Interviewer: The target is a putative Fis-like DNA-binding protein from Gammaproteobacteria, possibly a single domain of it: MGPGPANDEPAAVSSSSGERTETLGQSVTRAVQNYLGAMEEQRVDDLYELVLTQVERPLLECAMRHTGDNQSRAAELLGVSRGTLRARLKKYGML

The starting design is a 94-residue minibinder: MSERERKKAIATIIARAGFAPYLQSVLRDPSASEEEKRFVAEQFLRGMRQAIEDARAAGVSPEEADRALREAIERNGLDFEEFRRELERFMRES

Modelled complex:
């Protein structure tokens, strides 16, 4: 099935004509594979939170900045309730 | 006990380095605004700084953390010194 991540993905960030050559999804995949490889035989029980934290905090910051710190508009932009947004903001100390 | 925490801290540095190619592609994108470039760089730096601080708390020496970071960046296909210079240049322009 299609070209998998088994190939040399780093070449995707070479000196191309200046448009983005790597997707966010590719970066997440690499981060996960790097983490799992580095943990070797150790038990991994925090992968979801590890990855989520890397993406969620920047997402929330961007949404808040875009909406001028308007929580209601940011929640609408993100597609979540205001209550959910506030809980996430509190989790990251952004309140 | 502390060996698992040390390995996890190092693995976290290595994991965060997996976002370096994405950051470099944004920094090199002429259609990206200076605001976007600064934002992405700040997120990467904040995350990596936290991972390094956590590694120190777990007993990882500064030298070992630096080596892990450098090796991880290069394993992702980047020249570490070039990447570092590109990142620093954008931060100084603010």

Where do they meet?

Designer: The binder's first helix lies along the target's helical stretch from Leu24 to Met39, with loop residues Arg20, Glu40 and Asp46 nearby. Its second helix faces the target's Arg57 to Arg65. Every structure and outcome here is a computed prediction, with no measured affinity behind it.

Interviewer: Take G18P. The backbone of binder Gly18 hydrogen-bonds to target Arg30. What does proline do?

Designer: It is inferior by the score, and the binder has no reliable placement. Proline restricts the backbone and lacks an amide hydrogen, so it probably distorts this part of the helix. The starting design remains the template for further changes.

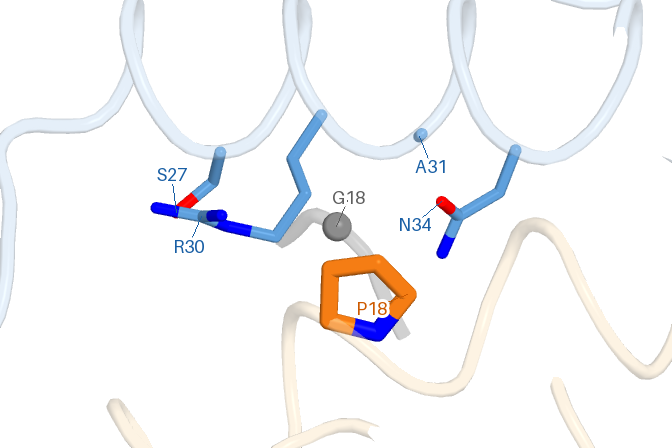
G18P, with the old residue in gray, the new one in orange and target Ser27, Arg30, Ala31 and Asn34 in blue. In every panel, a dashed line is a polar contact in that particular model; the discussion ignores those that don't recur across predictions.

Interviewer: Next come A11V, A32I and E36K. Binder Ala11 rests on target Tyr35, Ala38 and Met39, Ala32 grazes target Arg20, and Glu36 forms a salt bridge with that arginine.

Designer: By the score, the trio is inferior, and its docking is uncertain. Valine may crowd a snug spot, and lysine could repel Arg20, but the step cannot separate these effects.

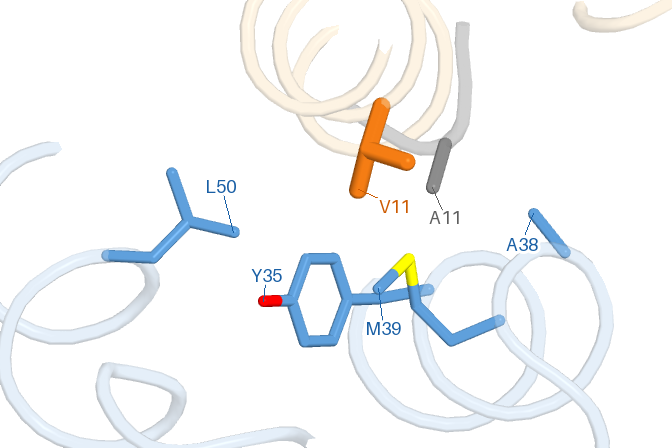
A11V beside target Tyr35, Ala38, Met39 and Leu50.

Interviewer: What about Y22Q? The binder's tyrosine lies against target Glu22, Thr23 and Leu24.

Designer: The score is about level, so the template stays. Glutamine hydrogen-bonds to target Ser27, which may offset the lost ring packing. Elsewhere, binder Asp29 loses its salt bridge to Arg20, and binder Asn76 switches its hydrogen bond from Asn34 to Arg30.

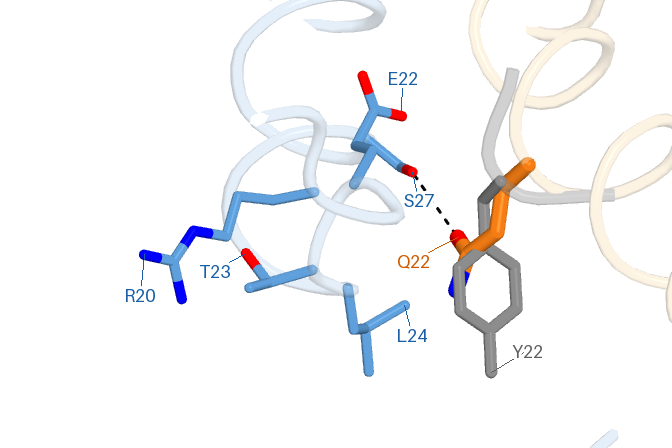
Y22Q with target Arg20, Glu22, Thr23, Leu24 and Ser27.

Interviewer: Now A15M, P21K and R46Q. Binder Ala15 touches target Tyr35, Pro21 touches Arg30, and Arg46 pairs with Glu61 while sitting near the like-charged Arg57.

Designer: Together they are on a par with the template by the score, and are not kept. Met15 reaches target Ala31, Tyr35, Leu50, Val51 and Gln54, and Lys21 meets Glu22. Gln46, however, only brushes Arg57 and Glu61, and binder Ile14 loses a backbone hydrogen bond to Asn34. Gains and losses may cancel.

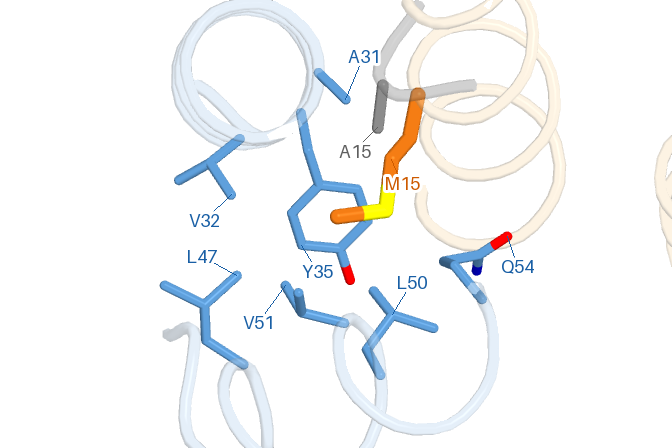
A15M among target Ala31, Val32, Tyr35, Leu47, Leu50, Val51 and Gln54.

Interviewer: And A15L with P30E and R38N? Binder Ala15 still touches Tyr35, while Pro30 and Arg38 have no lasting target contact.

Designer: This set is superior by the score and becomes the template. Leu15 packs against target Ala31, Tyr35, Leu50 and Gln54, Glu30 meets target Gly18, and Asn38 makes no regular contact. Binder Pro21 moves from Arg30 to Glu22, and the backbone hydrogen bonds of binder Ile14 and Gly18 drop out. Leucine filling a hydrophobic hollow is a plausible reason, though its share is not isolated.

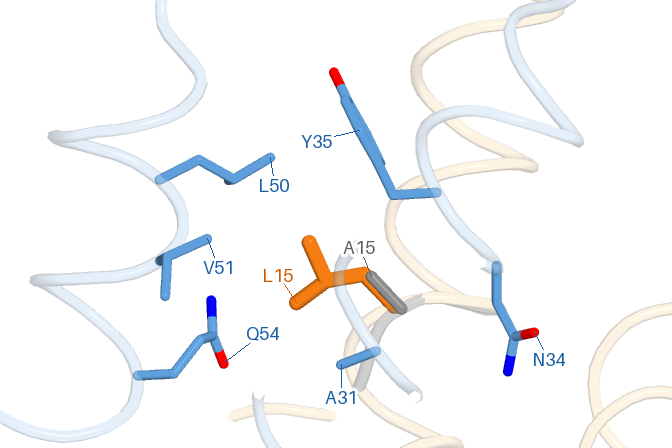
A15L among target Ala31, Asn34, Tyr35, Leu50, Val51 and Gln54.

Interviewer: How does R46T fare? Binder Arg46 lies against target Arg57, despite their shared charge, and bridges to Glu61.

Designer: It comes out inferior by the score, with no dependable binding mode. In this template, a short threonine may be unable to replace the arginine's contacts. The salt bridge alone is an incomplete explanation, since the earlier set containing glutamine loses it and stays level.

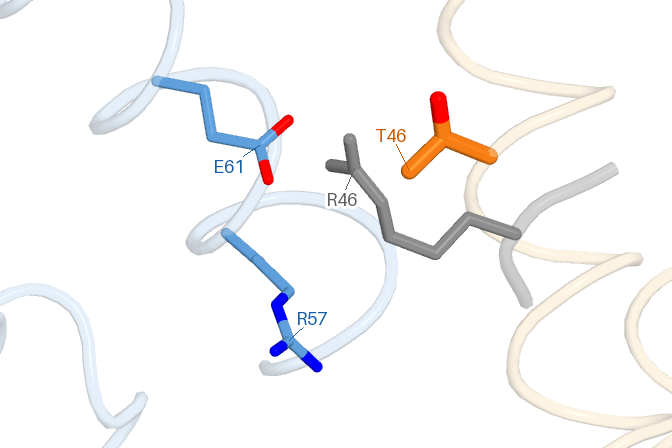
R46T opposite target Arg57 and Glu61.

Interviewer: Consider R4H with Y22E. Binder Arg4 bridges to target Asp45 and hydrogen-bonds to the backbone of Arg43, close to that residue's positive charge. Tyr22 covers target Glu22, Thr23 and Leu24.

Designer: The score rates the pair inferior, and the arrangement of the complex is unresolved. Histidine may fall short of Asp45, while the new glutamate could repel the target's Glu22. Neutral glutamine is tolerated there, so losing the ring is unlikely to be the whole cause.

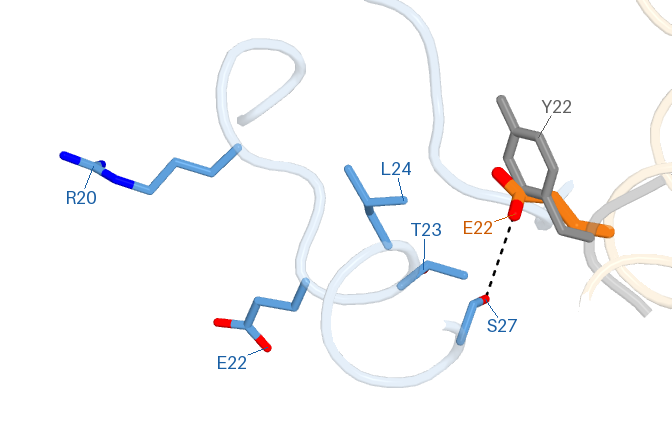
Y22E with target Arg20, Glu22, Thr23, Leu24 and Ser27.

Interviewer: What of R46P, replacing the same binder arginine that contacts Arg57 and Glu61?

Designer: Proline is inferior by the score and yields no trustworthy pose. It removes the long side chain and probably bends the binder's second helix as well.

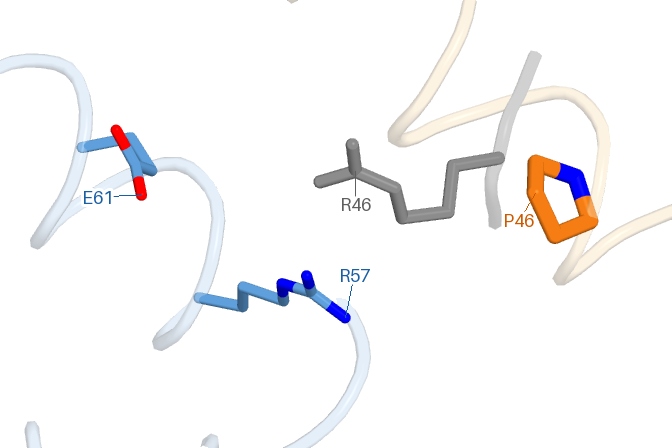
R46P opposite target Arg57 and Glu61.

Interviewer: Then A11K, alone. The binder's alanine nestles against target Tyr35, Ala38 and Met39.

Designer: That is far inferior by the score, and the model cannot place the binder with confidence. A long, charged side chain probably finds neither room nor a partner in this close, largely nonpolar contact.

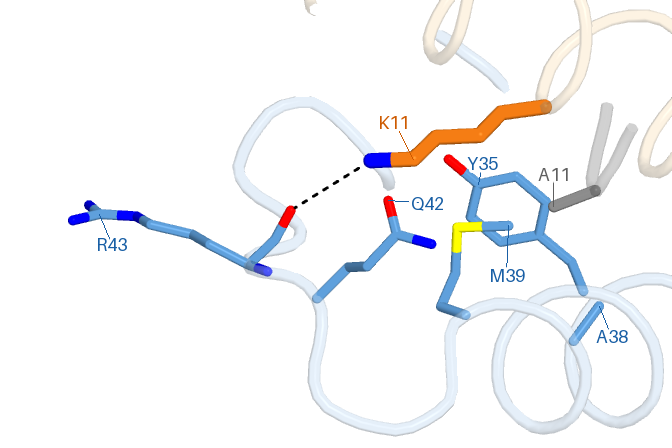
A11K near target Tyr35, Ala38, Met39, Gln42 and Arg43.

Interviewer: Another step combines R16M and Q43L. Binder Arg16 packs against and hydrogen-bonds to target Gln54. Binder Gln43 touches Pro58 and hydrogen-bonds to Glu61.

Designer: The pair is superior by the score, and both changes enter the template. Met16 and Leu43 keep the packing on Gln54 and Pro58 without the hydrogen bonds. Binder Ile14 gains Ala38, Tyr22 gains Ser27, and Glu42 bridges to Arg65, while Leu15 loses Gln54 and Phe19 loses Leu24 and Gln54. Nonpolar side chains may suit this surface better, though neither change can be credited alone.

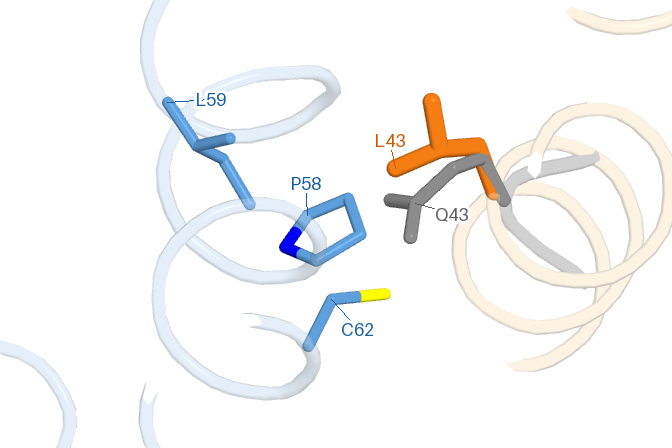
Q43L by target Pro58, Leu59 and Cys62, with the old binder laid onto the new pose.

Interviewer: What happens with K8H, I14Q and F19L? Binder Lys8 touches target Met39 and bridges to Asp46, Ile14 lies on Asn34 and Ala38, and Phe19 covers Ser27, Val28 and Ala31.

Designer: The result is far inferior by the score, with no convincing interface. A salt bridge, a nonpolar contact and an aromatic ring are all put at risk along one helix, and any of them could matter.

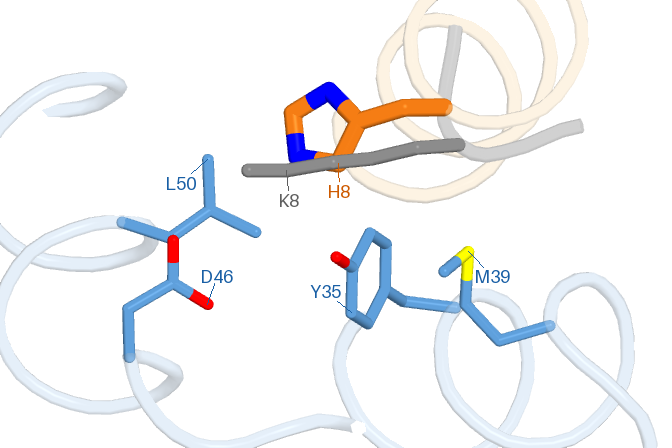
K8H near target Tyr35, Met39, Asp46 and Leu50.

Interviewer: And Q50M? The binder's Gln50 hardly reaches target Arg57.

Designer: By the score, methionine is superior, and it joins the template. It packs against target Gln54, Arg57 and Pro58. A flexible, nonpolar side chain likely fits the proline ring and the carbon stems of those polar residues, turning a marginal position into a useful contact.

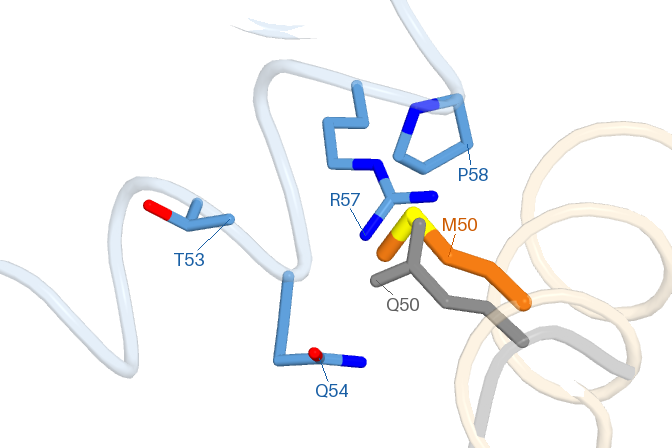
Q50M beside target Thr53, Gln54, Arg57 and Pro58.

Interviewer: Now A11I. In this template, binder Ala11 touches target Tyr35 and Met39.

Designer: Isoleucine proves far inferior by the score, leaving the binder's position in doubt. Since a nonpolar replacement fares badly just as lysine does, size is the likely problem. That also fits the earlier set containing valine.

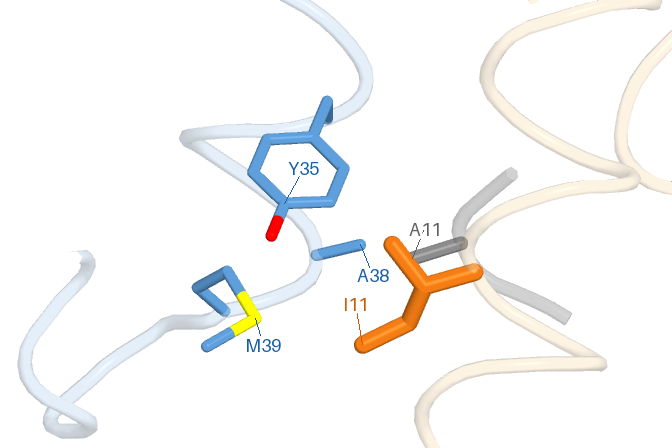
A11I against target Tyr35, Ala38 and Met39.

Interviewer: How about K8Y with S25R? Binder Lys8 contacts target Met39 and Asp46, while Ser25 skims Arg20, Thr21 and Glu22.

Designer: The score marks them far inferior, and no clear docking emerges. Tyrosine cannot keep the salt bridge, and the new arginine may repel target Arg20. Both steps replacing Lys8 fare very poorly, which suggests it matters, but each includes other changes.

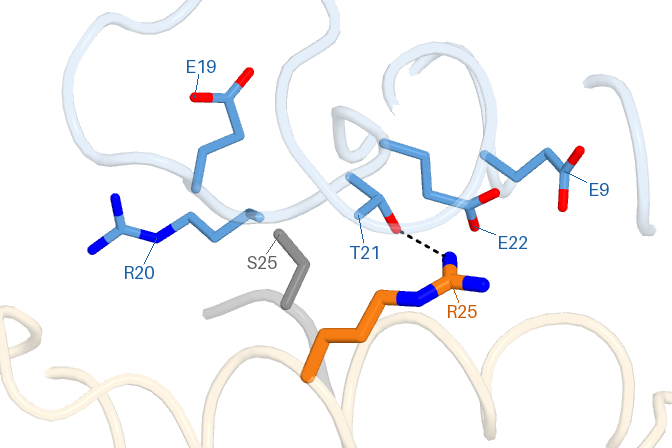
S25R near target Glu9, Glu19, Arg20, Thr21 and Glu22.

Interviewer: Take R46T on the current template. Binder Arg46 now packs against target Pro58 and Glu61, bridges to Glu61, and sits near the like-charged Arg65.

Designer: Here it is far superior by the score and is carried forward. Thr46 packs against target Pro58, Glu61 and Cys62. Binder Leu43 gains Cys62 and Met50 gains Glu61, although Arg49 comes near the positive Arg65. The same change was inferior before R16M, Q43L and Q50M, so context matters. With Leu43 and Met50 flanking it, a compact residue probably lets the helices settle together.

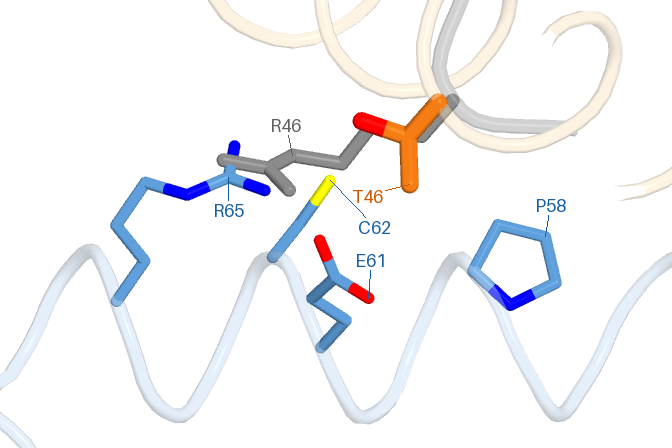
R46T beside target Pro58, Glu61, Cys62 and Arg65.

Interviewer: What about K7N and F19M? Binder Lys7 bridges to target Glu40 and touches Gln42. Phe19 covers Leu24, Ser27, Val28 and Ala31.

Designer: They are inferior by the score, so the template holds. Asn7 touches and hydrogen-bonds to Gln42 but gives up the salt bridge, and Met19 loses Leu24. Binder Tyr22 loses its contacts with target Glu22, while Leu15 gains Val32 and Gln54. The lost charge pair or the lost ring could be responsible.

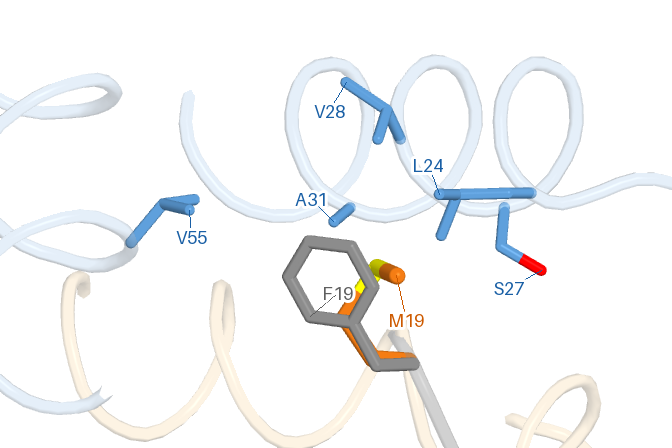
F19M among target Leu24, Ser27, Val28, Ala31 and Val55.

Interviewer: Which design is best overall?

Designer: The one carrying A15L, R16M, P30E, R38N, Q43L, R46T and Q50M. It is far superior to the start by the score, and its predicted interface is confident. Its sequence is: MSERERKKAIATIILMAGFAPYLQSVLRDESASEEEKNFVAELFLTGMRMAIEDARAAGVSPEEADRALREAIERNGLDFEEFRRELERFMRES

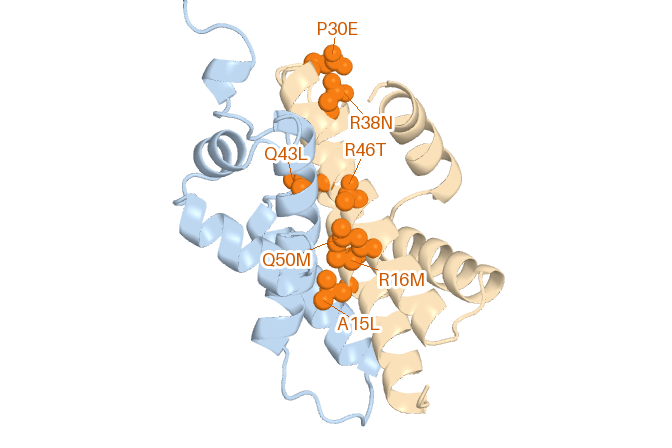
The whole final complex, with the target in pale blue, the binder in pale orange and side chains that differ from the start as orange spheres.

Interviewer: So what does this target want from a binder?

Designer: On the binder's first helix, the predictions favor a small alanine at 11 against target Tyr35, Ala38 and Met39, and glycine over proline at 18. Changes made in groups point, less firmly, to leucine at 15 by target Ala31 and Tyr35, methionine at 16 by Gln54, and phenylalanine at 19 over Leu24 to Ala31. Binder position 22 accepts tyrosine or glutamine.

Around the edges, they lean toward keeping the charge pairs: binder Lys7 with target Glu40, Lys8 with Asp46, and Glu36 with Arg20.

On the second helix, they favor close packing over the target's Pro58 to Cys62, with leucine at 43, methionine at 50 and, once those are present, threonine at 46. They argue against bulk at 11, proline at 18 or 46 and, more tentatively, like charges facing the target's Arg20 or Glu22.